Designing a minibinder for a PaaI family thioesterase

Target, a PaaI family thioesterase from Hymenobacteraceae: METTNLQPEYYSAFNQPISGLDYLTVIMNGNIPYPPLLQTLDFKAVNITEGEVVFSFIPQLLHNNSINTVHGGVISAILDTAMGCALHSTLPAGTSYTTIELKTNFLRAVTLKSGELRAIGKIIYLGGQTALTEAQLLDTQNRLFAHGVSTCLIFKI

Starting binder, 67 residues: SRTKQDEKDAKAIRIFRSALKRNMKKGNLAAARLAKKYLLATLRRKIARDGDPADKKLLRYVETLLQ

Predicted structure:
Amino acid sequence: METTNLQPEYYSAFNQPISGLDYLTVIMNGNIPYPPLLQTLDFKAVNITEGEVVFSFIPQLLHNNSINTVHGGVISAILDTAMGCALHSTLPAGTSYTTIELKTNFLRAVTLKSGELRAIGKIIYLGGQTALTEAQLLDTQNRLFAHGVSTCLIFKI
Amino acid sequence: SRTKQDEKDAKAIRIFRSALKRNMKKGNLAAARLAKKYLLATLRRKIARDGDPADKKLLRYVETLLQ
């Protein structure tokens, strides 16, 4: 795909008419563009399985706060992406979700020298209307940089 | 590799084709047109690499849908 499409109907139509697993698969495989925020922050899908997904990024200047560490909002964004997509990967076509709580614990500073970071998102509890998810942000040596939990509301479209 | 990309595109073709059929049957024309858009793009890219005759037939058929 050469052209990025930022229109709401573009991304909404794919979330609604196909399963979450299929949607994330075609995103990871490059058959449709990433959602705009993931493009802007340069996040990449690394692994997609039902109930567990991995996203990664390499720290760049665009991610930094004023003290040369990666902004906590960016760290929260990749954890949220991994957690929401872990849930999404279990949902059938016509079912969607929205995050209603996101908590992040920042455990080690991430810098331009940290190298590639992976956010591993997993489902902890999956109910009919709610889900609890968890994610870890790790480097290539499996050192833990951040941890997140999220509650999501599940609904039919 | 070319073989790896062909496998990814074949999977995407199956996904988009199923989505197109399902949404046409349901009358969700916006979703069907979006599925058609990405199905055509994926088919054209794969045909350019490997010239698969089955994909060419599918491309011609899909082009007639949702006129």

The site lies near the target's N-terminus, where helices and loops present hydrophobic Tyr10, Phe14, Pro17, Ile18, Val26 and Ile32 beside polar Asp22, Thr25, Asn29 and Asn31. Two binder helices face it. All structures and binding effects here are computed, and none has been tested experimentally. Each step makes replacements in the binder and is compared with the baseline, the best design so far.

1. Q: What does Ala31Asn do in helix 2? A: It is predicted to be harmless, and the baseline stays. Like alanine, the larger, polar asparagine rests against target Pro17, adding no hydrogen bond to the target.

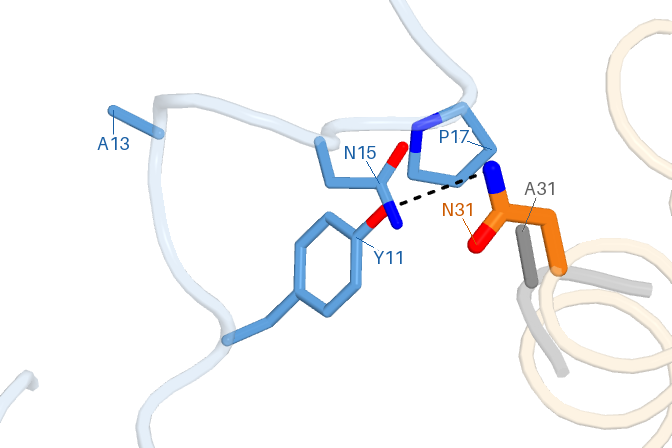
Ala31Asn near target Ala13 and Pro17, with the old side chain gray, the new one orange and target residues blue. Dashes in these pictures mark polar contacts in a single prediction; the discussion ignores those that don't recur across predictions.

2. Q: How does Lys11Glu/Ala19Leu/Asn23Ala/Leu34Glu fare? A: Predicted affinity is about level, so none is kept. Position 11 still touches target Thr25, Leu19 packs against target Gln16 and Ile18, and Ala23 gives up a faint contact with Pro17. Glu34 loses leucine's packing on target Tyr10, Ala13 and Phe14. Gains and losses may cancel.

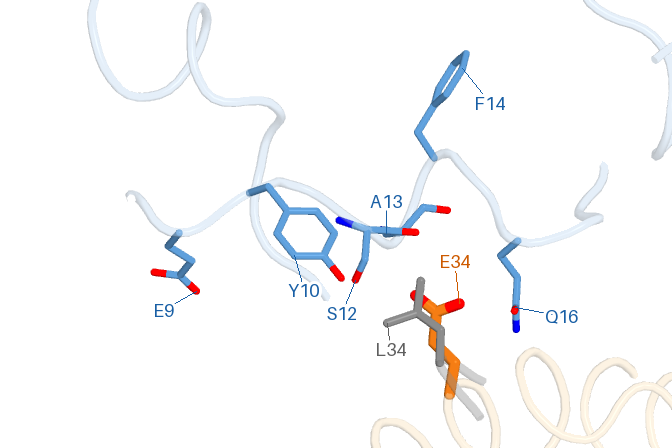
Leu34Glu with target Tyr10, Ser12, Ala13 and Phe14.

3. Q: What follows from Gln5Asp/Lys8Tyr/Ile15Arg/Tyr38Met? A: A large predicted loss, with no reliable placement on the target. In the baseline, binder Ile15 lies against target Ile18 and Asp22, and Tyr38 against Tyr10, Phe14 and Ile32. Disturbing both patches could be responsible, though the replacements at 5 and 8, near target Asn29, may contribute.

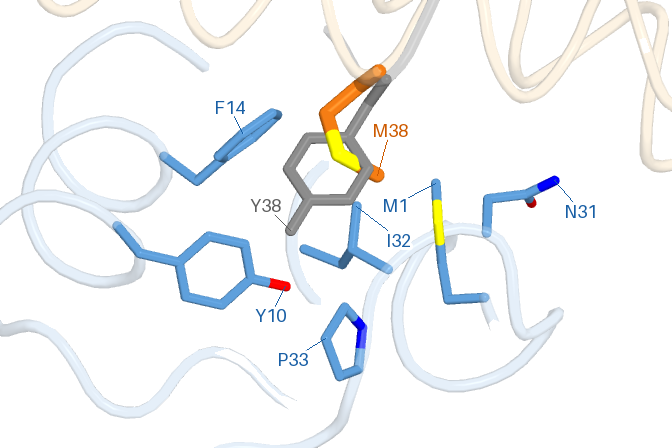
Tyr38Met laid onto the earlier pose, with target Tyr10, Phe14 and Ile32.

4. Q: And Ile15Tyr/Arg22Tyr, both in helix 1? A: The pair is predicted to weaken binding greatly, and the binder's position becomes uncertain. A bulky ring may fit poorly where isoleucine sat, and the arginine that hydrogen-bonds to the backbone of target Pro17 is gone.

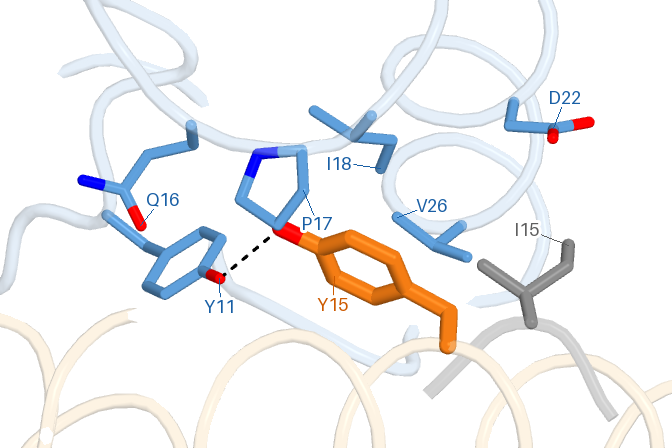
Ile15Tyr with target Ile18, Asp22 and Val26.

5. Q: What is the effect of Tyr38Phe? A: The prediction is essentially unchanged, as is the baseline. The ring keeps target Ile32 and exchanges Tyr10 and Phe14 for Tyr11, suggesting that the hydroxyl is dispensable.

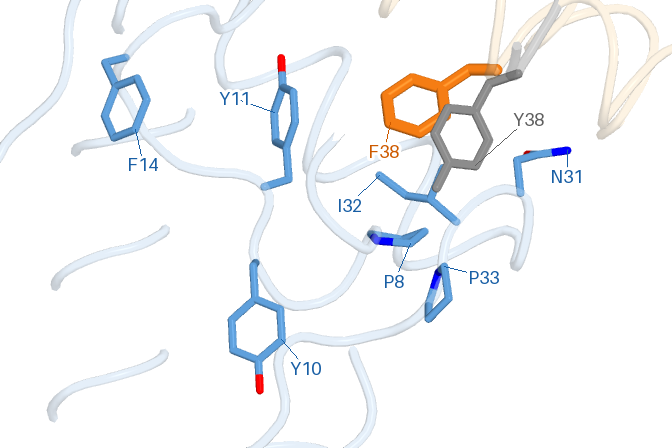
Tyr38Phe among target Tyr10, Tyr11, Phe14 and Ile32.

6. Q: What happens with Ile15Ala? A: Predicted affinity falls sharply, and no dependable binding arrangement emerges. This single replacement isolates position 15: a methyl group probably cannot fill the space that branched isoleucine occupies against target Ile18 and Asp22.

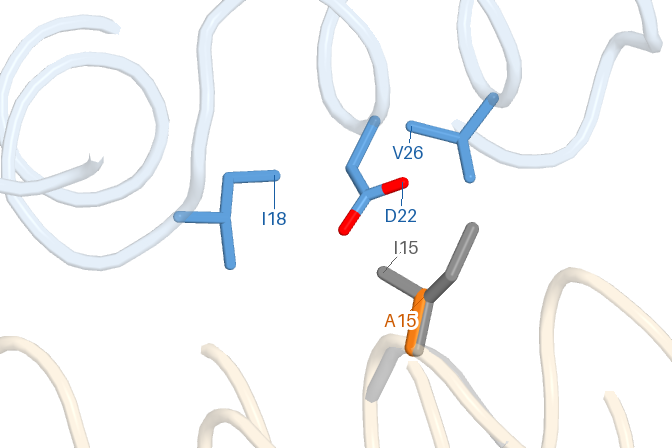
Ile15Ala laid onto the earlier pose, with target Ile18, Asp22 and Val26.

7. Q: What does Asn23Gly do in helix 1? A: It is a predicted gain and becomes the baseline. Asparagine only grazes target Pro17, and glycine makes no lasting contact. Binder Arg22 now packs against Pro17 and binder Ala31 against target Ala13, so the benefit may come from neighbours settling closer.

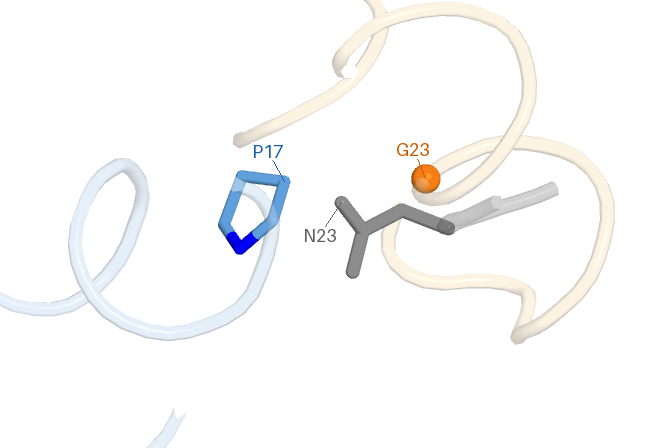
Asn23Gly beside target Pro17.

8. Q: How does Asp9His compare? A: It comes out behind in the prediction and is dropped. Aspartate hydrogen-bonds to target Asn31, whereas histidine only brushes it. The short carboxylate seems better placed for that bond than the ring.

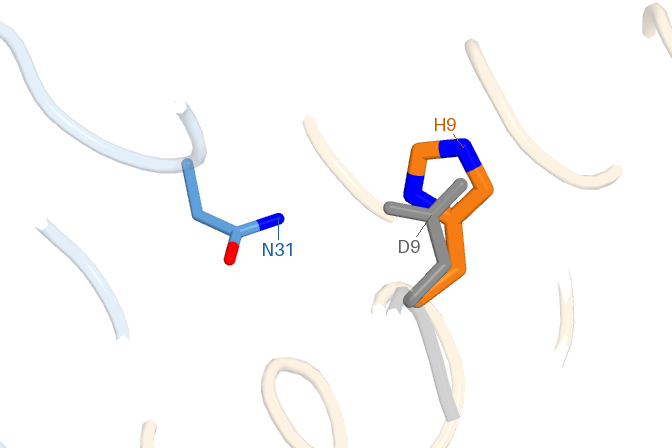
Asp9His beside target Asn31.

9. Q: What comes of Ile15Asn/Arg22Leu? A: It is predicted to be very harmful, leaving no trustworthy model of the complex. Polar asparagine likely suits the patch at target Ile18 and Val26 poorly, and leucine's side chain cannot hydrogen-bond to the Pro17 backbone. Their separate costs are unknown.

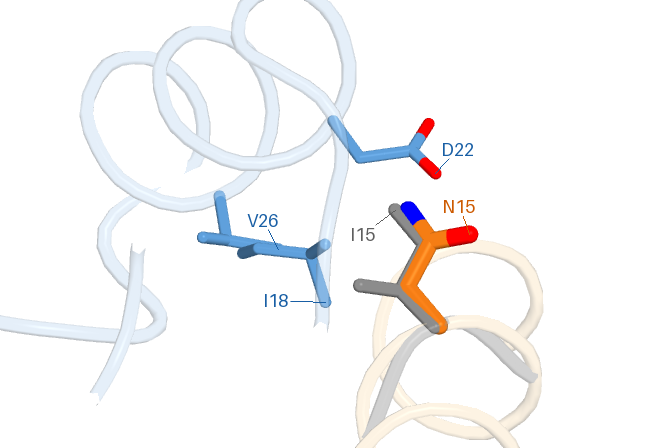
Ile15Asn laid onto the earlier pose, with target Ile18, Asp22 and Val26.

10. Q: What about Phe16Asp in helix 1? A: Predicted affinity drops steeply, and the binder cannot be placed with confidence. Phenylalanine contacts target Phe14, Val26, Asn31 and Ile32. Burying a charge in this mostly hydrophobic spot is probably costly.

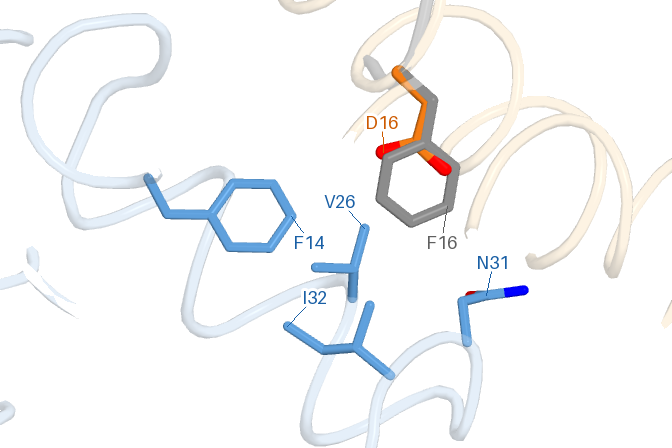
Phe16Asp laid onto the earlier pose, with target Phe14, Val26, Asn31 and Ile32.

11. Q: What does Lys26Ala/Arg45Lys change? A: It is predicted to be neutral and is not kept. Binder position 26 has no stable target contact either way, and position 45 loses only a glancing touch on target Gly30 and Asn31.

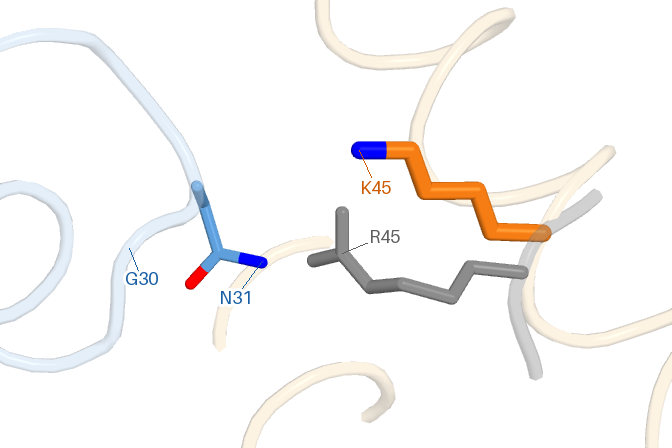
Arg45Lys near target Gly30 and Asn31.

12. Q: How does Ala19Ile/Thr42Tyr fare? A: It is predicted to weaken binding, so the baseline stands. The binder shifts: position 19 moves from target Pro17 to Asp22, Tyr42 hydrogen-bonds to target Asn31, and binder Arg22 forms a salt bridge with Asp22. However, binder Asp9 loses its bond to Asn31, and Lys8 and Lys11 leave their old partners. The added bulk may displace helix 1.

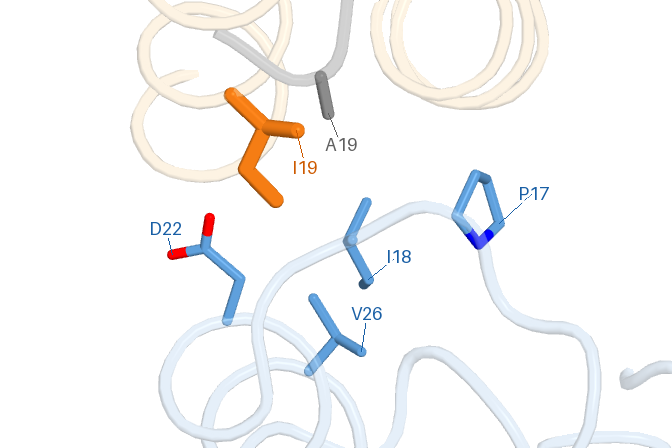
Ala19Ile with target Pro17, Ile18 and Asp22.

13. Q: What results from Asp9Ser/Phe16Gln/Leu34Val/Tyr38Ile? A: A large predicted loss, with no convincing docked structure. The aspartate bonding to target Asn31 goes, along with three side chains that surround target Phe14. Smaller or more polar substitutes probably cover this hydrophobic surface poorly, but none can be singled out.

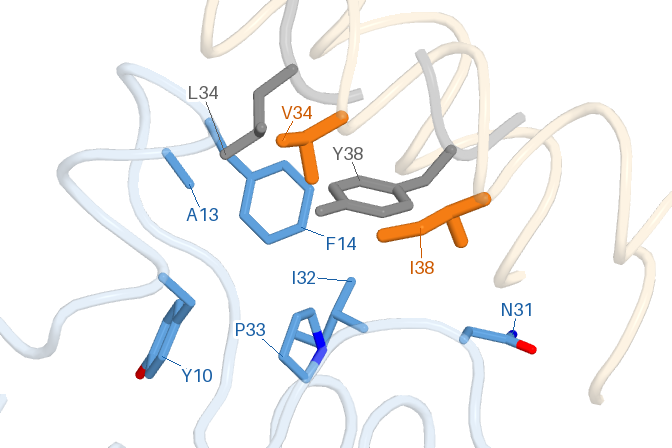
Tyr38Ile and Leu34Val with target Tyr10, Phe14, Ile32 and Pro33.

14. Q: What does Lys8Gly/Ser18Arg do in helix 1? A: The pair is predicted to be helpful, and both enter the baseline. Where lysine packed against target Asn29, glycine hydrogen-bonds to it through the backbone. Serine made no steady contact, but the long, positive Arg18 reaches target Asp22 for a salt bridge. Either may outweigh the contacts lost with target Gln16 and Ala13.

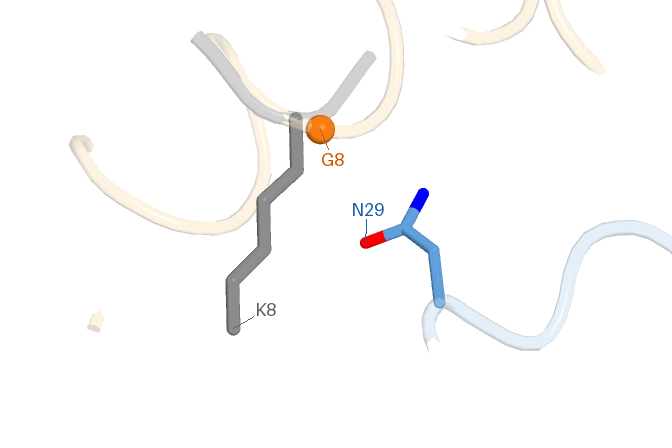
Lys8Gly beside target Asn29.

15. Q: What follows from Phe16Leu/Gly23Asn/Ala31Asn/Leu34Glu? A: Predicted affinity rises greatly, and all four are carried forward. Leu16 stays hydrophobic, though it packs only against target Phe14. The restored Asn23 hydrogen-bonds to the backbone of target Ala13. Binder Asn31 leaves target Pro17 to bond with Ser12, and Glu34 lies along target Gln7, Glu9, Tyr10 and Ala13. Ala31Asn and Leu34Glu brought no predicted gain in steps 1 and 2, so their value, if any, appears to depend on context.

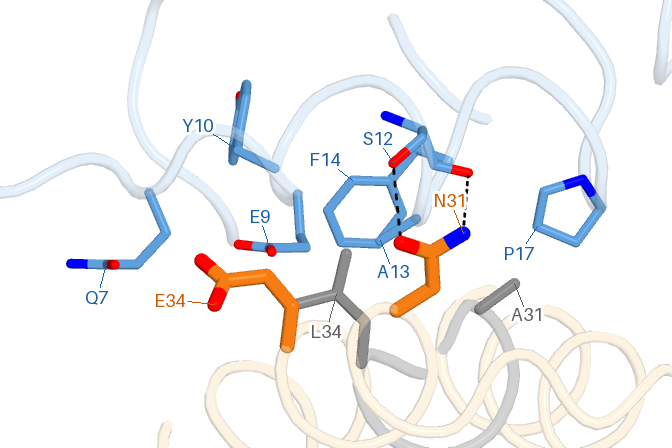
Leu34Glu and Ala31Asn with target Gln7, Glu9, Tyr10, Ser12 and Ala13.

16. Q: How does Ile15Tyr/Ala19Val/Arg22Tyr/Asn31Ala compare? A: It comes out far behind in the prediction and is discarded. Tyr15 reaches target Tyr23 but leaves Asp22 and Thr25, while Val19 trades target Pro17 for Ile18. Tyr22 and Ala31 lose the hydrogen bonds to target Pro17 and Ser12, and binder Arg18 loses its salt bridge. The new packing apparently cannot offset these polar losses.

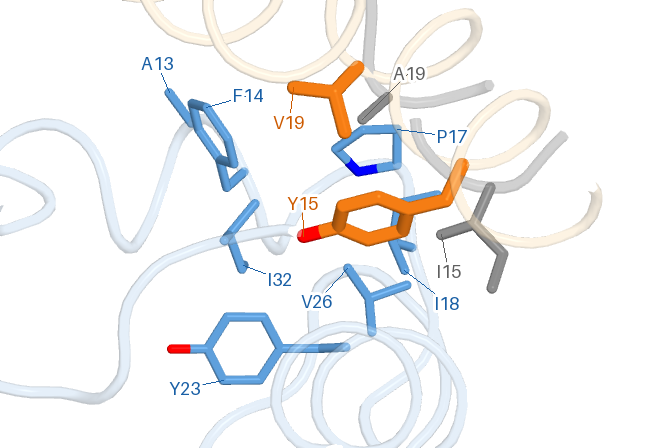
Ile15Tyr and Ala19Val with target Phe14, Pro17, Ile18, Tyr23 and Val26.

The best design comes from step 15. It carries Lys8Gly/Phe16Leu/Ser18Arg/Ala31Asn/Leu34Glu, a large predicted gain over the start, and its interface is modelled with confidence.

Final binder: SRTKQDEGDAKAIRILRRALKRNMKKGNLANAREAKKYLLATLRRKIARDGDPADKKLLRYVETLLQ

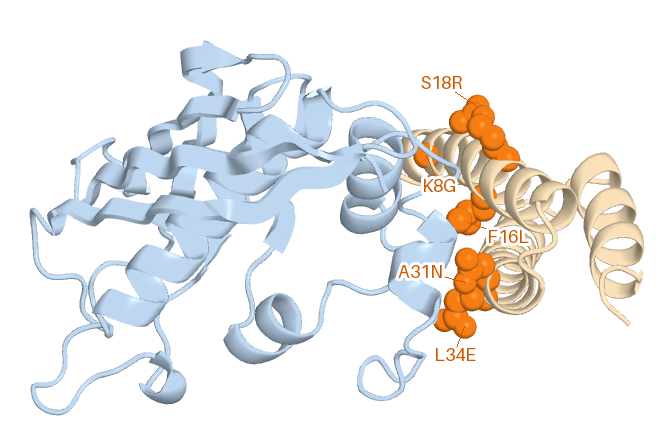
The final complex, with the target pale blue, the binder pale orange and side chains that differ from the start as orange spheres.

For this target, the predictions favor a hydrophobic centre: binder Ile15 against target Ile18 and Val26, leucine or phenylalanine at 16 against Phe14, and an aromatic ring at 38 against Ile32. Around it they favor polar partners: binder Asp9 for target Asn31, Arg18 for Asp22, Arg22 and Asn23 for the backbones of Pro17 and Ala13, and Asn31 for Ser12. Binder Gly8 and Glu34 also fit, although support for most of these outer positions comes only from combined replacements.

The predictions argue against alanine at binder position 15, aspartate at 16 and histidine at 9, each harmful alone. Every other variant that replaces Ile15 or Arg22 also falls far behind, and adding bulk at 19 and 42 together is unfavorable.